Interviewer: How does a nanobody grip a patch of hydrophobic side chains interspersed with lysines and glutamates, where covering the greasy surface risks burying a charge? That is the problem on the BRCT domain of DNA ligase from Campylobacter hominis.

The target sequence is: ISQNVFTKKTVVITGTLSISRDEMKEKLIKMGANVTNSVSKKTDFVLFGKDAGSKLEKAKMLGVKAISEDEFKEML

The starting nanobody is: EVQLVESGGGLVQPGRSLTLSCAASGFTSSIVQMGWYRQAPGKQRELVAAIALGVAGLADSVKGRFTISRDNAKNSIYLQMNSLRPEDTALYYCAAARRLYRWDYWGQGTQVTVSS

Computed backbone of the complex, before any changes:
């Protein structure tokens, strides 16, 4: 752990965000997170926007925490 | 405008457990992250654990022994410290942040002493 809870966490982005996915990915990488494309048991959380589909449902099935873009932006 | 009050410190033998509590009061709706720092005599303050939106982080030195949790109804966080070692001896501070990159509020600390 260095400066925040998201350091070294594995994150999947899904759904439509208010900013580009590349821009959100860069924010997460600056916090020290690893951004991947597929939800697995190794995923620490899913960051979801509008119209999130099967990846959010897979997160629920695997017990992976889901954080909305709105919740995440309140922390920035 | 935000006050943090720690409790639960004390003198314990190696291998025993303690639970630290931190209650937040005042303008707590602005808080996005809370956590625990510790400072041993003559050393710099170090981050031990933090929690935001149910995502917890722990320092490598305490992984497997400490856990952090939050009770949103009580505006409180807890640090469960198991298998305590003499090197865990420190003044433990609760901290809270309005943003992820800095800590804005600090408690006065609660002493944990691990000794035979």
């Amino acid at each position: 752990i260095s400066q925040n809870v998201f350091t070294k966490k594995t994150v999947v982005i899904t759904g439509t965000l208010s900013i580009s996915r590349d821009e959100m990915k860069e924010k997460l990488i600056k916090m020290g997170a690893n951004v991947t494309n597929s939800v697995s048991k190794k995923t620490d959380f899913v960051l979801f926007g509008k119209d999130a589909g099967s990846k959010l449902e897979k997160a629920k099935m695997l017990g992976v925490k889901a954080i909305s873009e709105d919740e995440f932006k309140e922390m920035l | 405008e935000v006050q943090l009050v720690e409790s639960g410190g004390g003198l314990v033998q190696p291998g025993r457990s303690l639970t630290l509590s931190c209650a937040a009061s005042g303008f707590t709706s602005s808080i996005v992250q809370m956590g625990w720092y510790r400072q041993a005599p003559g050393k710099q303050r170090e981050l031990v654990a933090a929690i935001a939106l149910g995502v917890a982080g722990l320092a490598d030195s305490v992984k497997g022994r400490f856990t952090i949790s939050r009770d949103n109804a009580k505006n409180s966080i807890y640090l469960q410290m198991n298998s305590l070692r003499p090197e865990d001896t420190a003044l433990y501070y609760c901290a809270a942040a309005r943003r992820l990159y800095r800590w804005d509020y600090w408690g006065q600390g609660t002493q944990v002493t691990v000794s035979s």

Designer: All structures and effects here come from computation rather than experiment. Numbering is sequential along each chain, not an antibody scheme. At the start, binder L53 in CDR2 rests on target I67, E71 and M75, while binder L100 in CDR3 covers target F6, M31 and M75.

Interviewer: What does A50T do in the binder's CDR2?

Designer: It is expected to reduce affinity. Alanine only grazes target I1 and V5, and the threonine design has no reliable pose. A branched side chain may be too wide here.

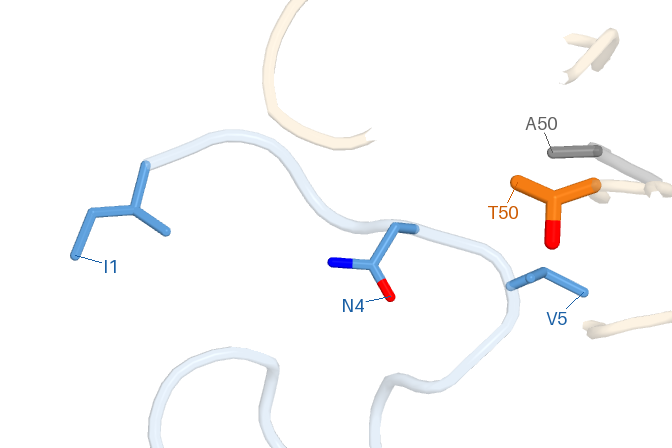
A50T beside target I1, N4 and V5, with the old side chain gray, the new one orange and target residues blue. Dashes in these pictures mark polar contacts in a single prediction; the text goes by what most predictions agree on, which may be fewer bonds.

Interviewer: And Q33Y+L53Y?

Designer: The pair is predicted to diminish binding greatly. Binder Q33 in CDR1 lies against target V5 and hydrogen-bonds to its backbone, while L53 supplies hydrophobic contact. Two rings may crowd these sites, but the pose is uncertain and neither change can be blamed alone.

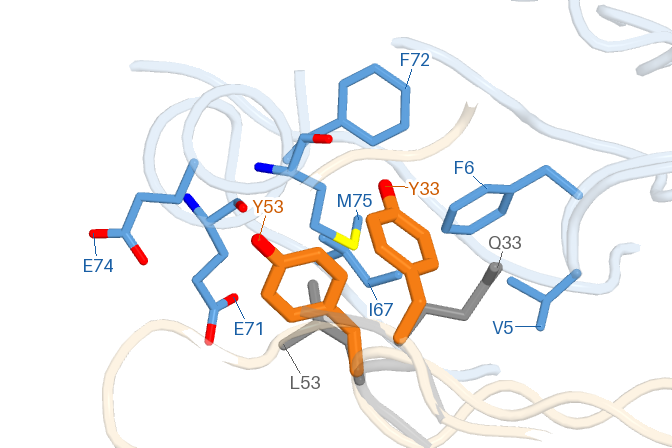
Q33Y+L53Y overlaid on the earlier pose, near target V5, I67, E71 and M75.

Interviewer: What about A50F?

Designer: Affinity is expected to fall sharply, and the binder cannot be placed with confidence. Phenylalanine fares worse than threonine, which suggests little room where alanine approaches target I1 and V5.

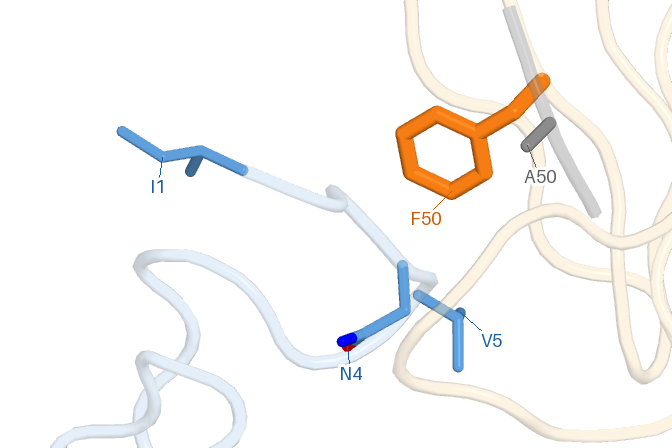
A50F with target I1, N4 and V5.

Interviewer: How does L53E fare?

Designer: It is predicted to diminish binding severely. No dependable pose emerges, but glutamate plausibly sacrifices leucine's contact with target I67 and M75 while bringing a like charge close to target E71.

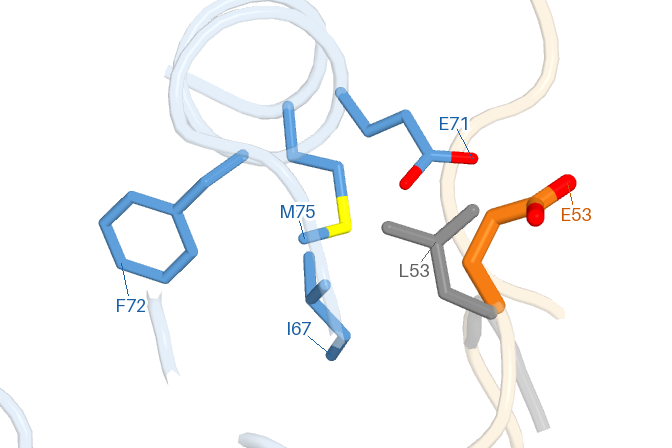
L53E overlaid on the earlier pose, near target I67, E71, F72 and M75.

Interviewer: And L100R, in CDR3?

Designer: That change is expected to reduce affinity. Leucine sits among target F6, M31 and M75, and shares a backbone hydrogen bond with that M75. Arginine's placement is uncertain, but a charge probably suits this nonpolar hollow poorly.

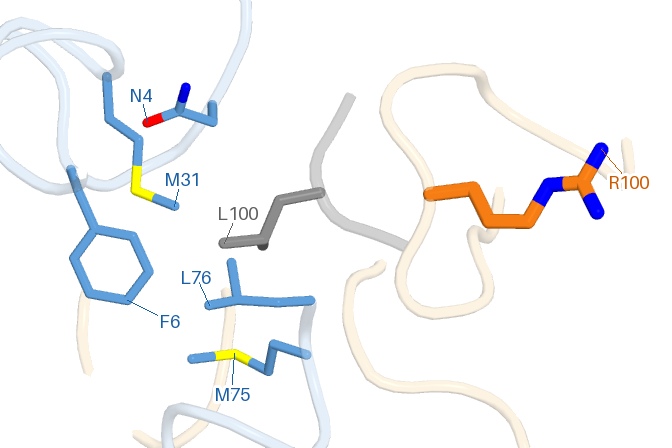
L100R overlaid on the earlier pose, near target F6, M31 and M75.

Interviewer: What happens with L58R+Y101N?

Designer: Predicted binding is about unchanged. Binder position 58 loses a faint contact with target I1, and position 101 trades packing against target M31 for a brush with target N4. Neither old contact seems essential here, though the changes could offset each other. They are not kept.

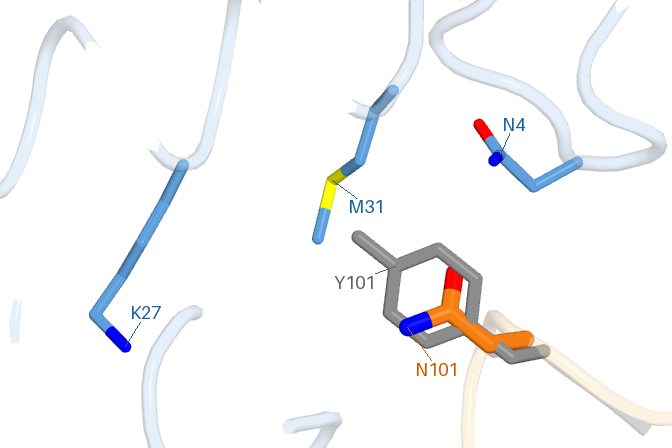
Y101N with target N4, K27 and M31.

Interviewer: And I51T?

Designer: Expected affinity stays about level. Either side chain only skims target V5. Binder A50 gains packing against that valine, and binder Y101 against target L76, without a net benefit. The starting design remains the current lead.

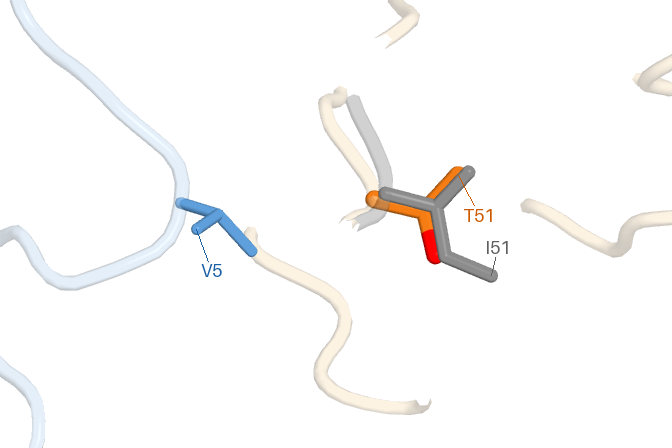
I51T beside target V5.

Interviewer: What about G54N+L58I?

Designer: This design is predicted to boost binding and becomes the current lead. The changed residues explain little: position 54 still just grazes target K65, and isoleucine at 58 has no stable target contact. Elsewhere, binder A50 meets target V5, binder V55 exchanges target K9 for I67, and binder Y101 gains a backbone hydrogen bond with target S2. The loops may settle differently, but neither change can take sole credit.

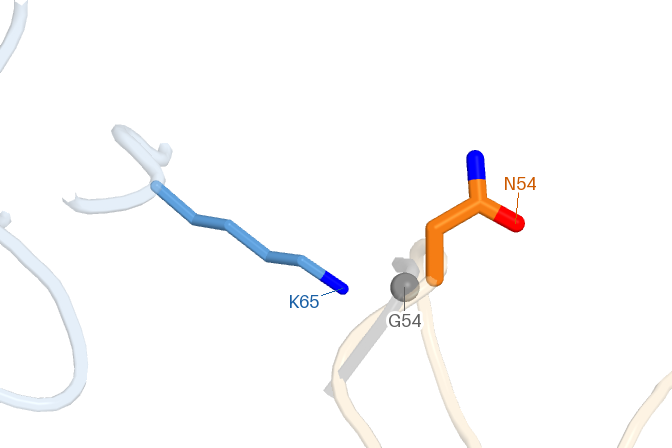
G54N beside target K65.

Interviewer: How does Y101F compare?

Designer: It is expected to reduce affinity greatly. In the current lead, the tyrosine touches target I1 and L76 and hydrogen-bonds to the backbones of target S2 and L76. Phenylalanine lies against target M31 instead, and binder W103 loses its bond to the target Q3 backbone. The hydroxyl may anchor this arrangement. Asparagine is tolerated in the earlier paired design, so that need probably depends on context.

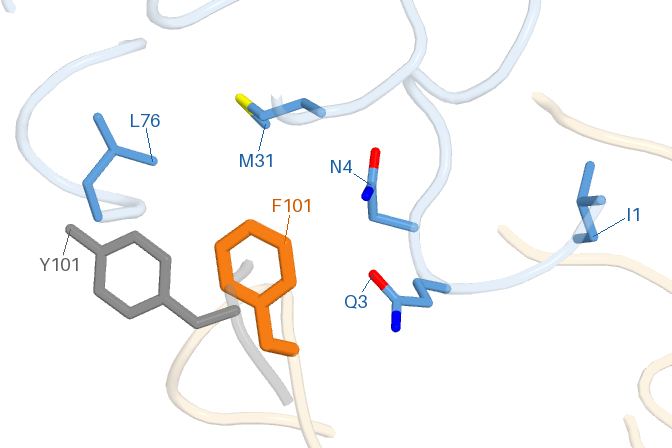
Y101F with target I1, Q3, M31 and L76.

Interviewer: And A56T?

Designer: Binding is predicted to diminish. The backbone hydrogen bond to target K9 survives, but binder Y101 loses its backbone bond with target S2. The extra bulk may nudge the whole binder.

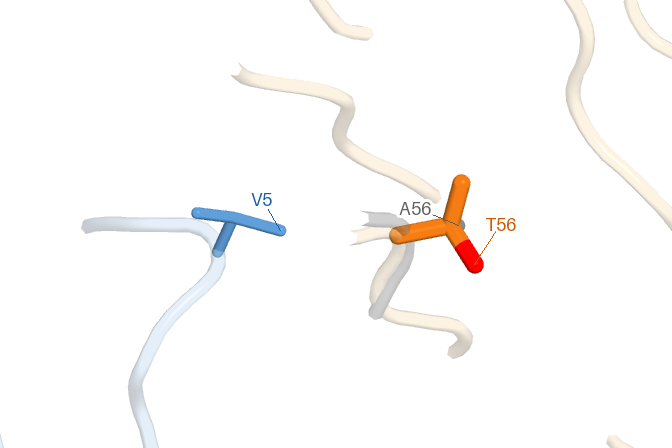
A56T beside target V5.

Interviewer: What does L53R do?

Designer: It is expected to enhance affinity, and it joins the current lead. Leucine's packing gives way to salt bridges with target E71 and E74. A preference for positive charge beside this acidic pair would also explain the glutamate result. In addition, the backbones of binder L47 and I58 bond to target Q3 and K9 respectively, and binder A52 reaches target M75.

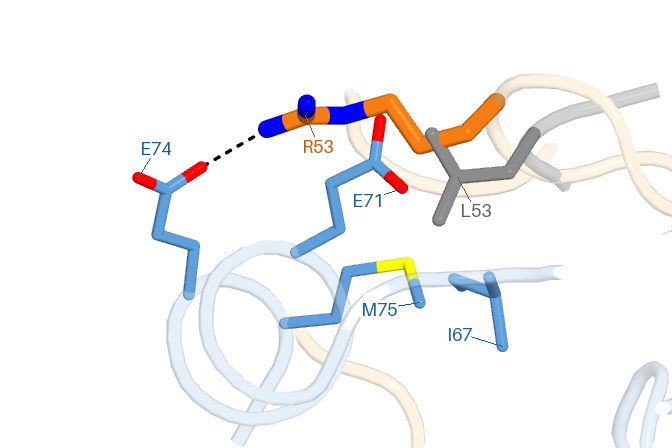
L53R with target I67, E71, E74 and M75.

Interviewer: What about I58Y?

Designer: That is predicted to diminish binding. Isoleucine's backbone bonds to target K9, whereas tyrosine hardly reaches it. Binder L47 also loses its bond to target Q3, and binder V55 leaves target I67. Accommodating the ring may displace the loop.

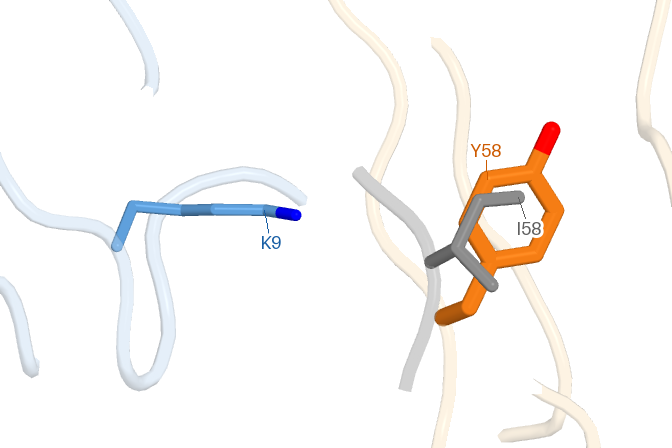
I58Y beside target K9.

Interviewer: And A56I?

Designer: A large reduction in affinity is expected. Alanine now lightly touches target V5 and F45, while isoleucine only brushes target K9. Binder Q33, R53 and Y101 actually gain packing, so the contacts do not explain the loss. Together with threonine, it suggests that branching is unwelcome here.

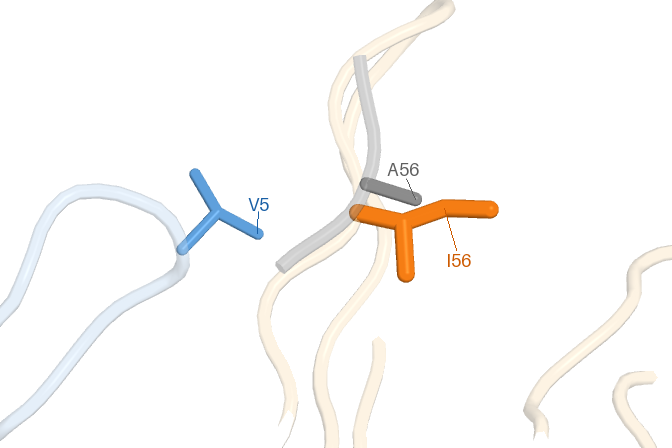
A56I beside target V5.

Interviewer: How does V55L fare?

Designer: It is predicted to boost binding and is carried forward. Valine contacts target V5, F45 and I67. Leucine keeps the latter two and exchanges V5 for target F6 and K65, so its longer reach probably fills the patch better. Binder A52 loses target M75, but binder R53 now lies along target I67, E71 and M75.

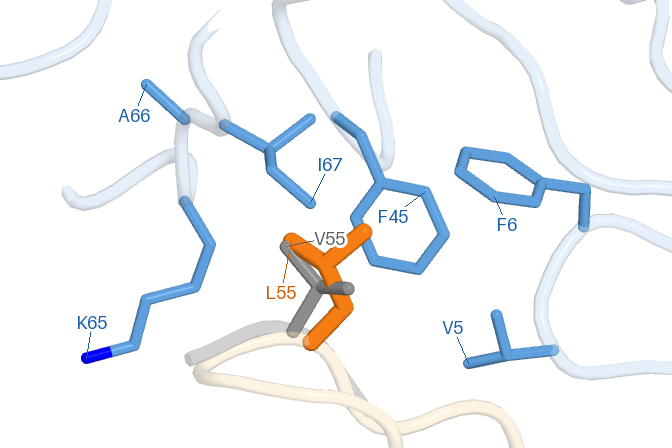
V55L with target V5, F6, F45, K65 and I67.

Interviewer: What about A52P?

Designer: Binding is predicted to diminish sharply. Alanine rests against target V5, and the proline design has no trustworthy pose. Proline restricts the backbone and removes its amide hydrogen, which may distort CDR2.

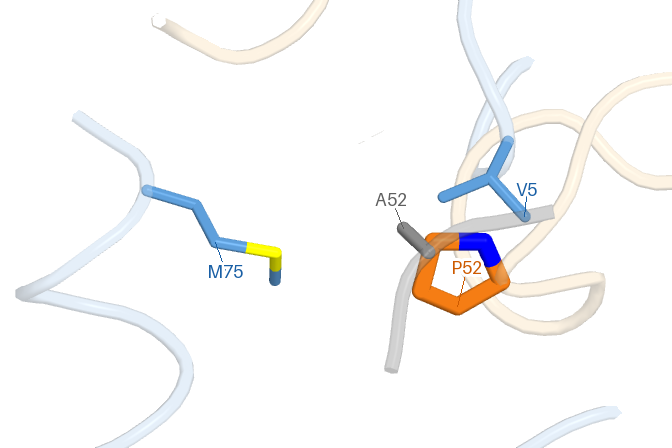
A52P overlaid on the earlier pose, near target V5 and M75.

Interviewer: And A50N+L100Y?

Designer: Together they are expected to reduce affinity greatly. In the current lead, binder A50 sits against target V5, and binder L100 nestles among target F6, M31, F72 and M75. Both replacements are larger and more polar and may fit badly, but the pose is unresolved and their effects cannot be separated.

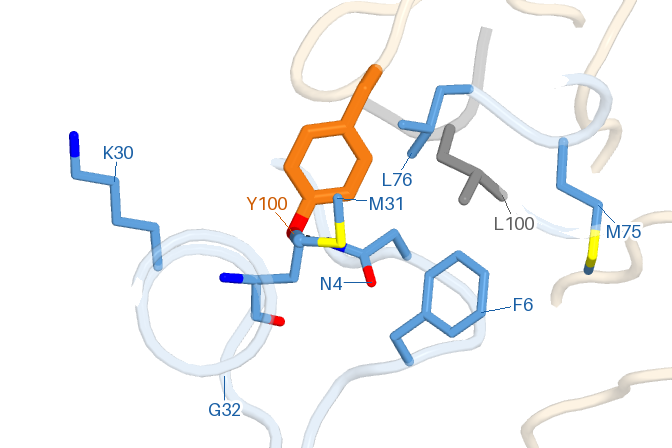
L100Y with target F6, M31, M75 and L76.

Interviewer: Which design ranks highest overall?

Designer: The one carrying L53R+G54N+V55L+L58I, which is expected to enhance affinity greatly over the start and has a confidently modelled interface.

Its sequence is: EVQLVESGGGLVQPGRSLTLSCAASGFTSSIVQMGWYRQAPGKQRELVAAIARNLAGIADSVKGRFTISRDNAKNSIYLQMNSLRPEDTALYYCAAARRLYRWDYWGQGTQVTVSS

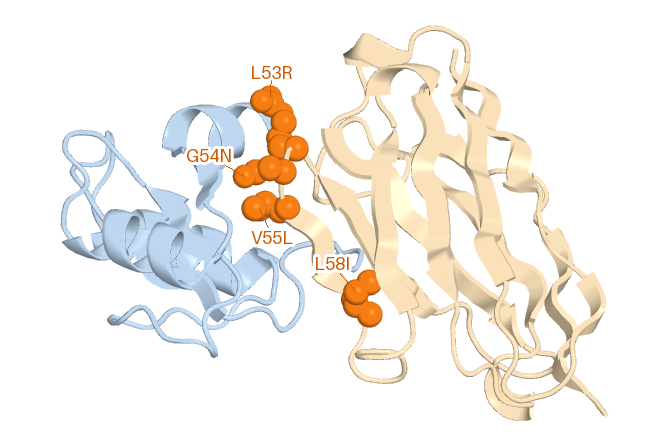
The whole final complex, with the target pale blue, the binder pale orange and side chains that differ from the start as orange spheres.

Interviewer: So what does this target want from a binder?

Designer: The predictions favor aliphatic side chains on the hydrophobic surface and a positive charge beside the acidic helix. That means leucine at binder 55 against target F6, F45 and I67, leucine at binder 100 among target F6, M31, F72 and M75, and arginine at binder 53 pairing with target E71 and E74.

They also favor hydrogen bonds to the target's backbone, with binder Q33, Y101 and W103 engaging target V5, S2 and Q3 respectively. Binder N54 and I58 are supported as a pair: in the final model, N54 bonds to the target A66 backbone, and the I58 backbone bonds to target K9.

Near target V5, the predictions favor small alanines at binder 50, 52 and 56. They argue against bulk or branching at 50 and 56, proline at 52, glutamate at 53, tyrosine at 58, arginine at 100, and replacing the tyrosine at 101 with phenylalanine.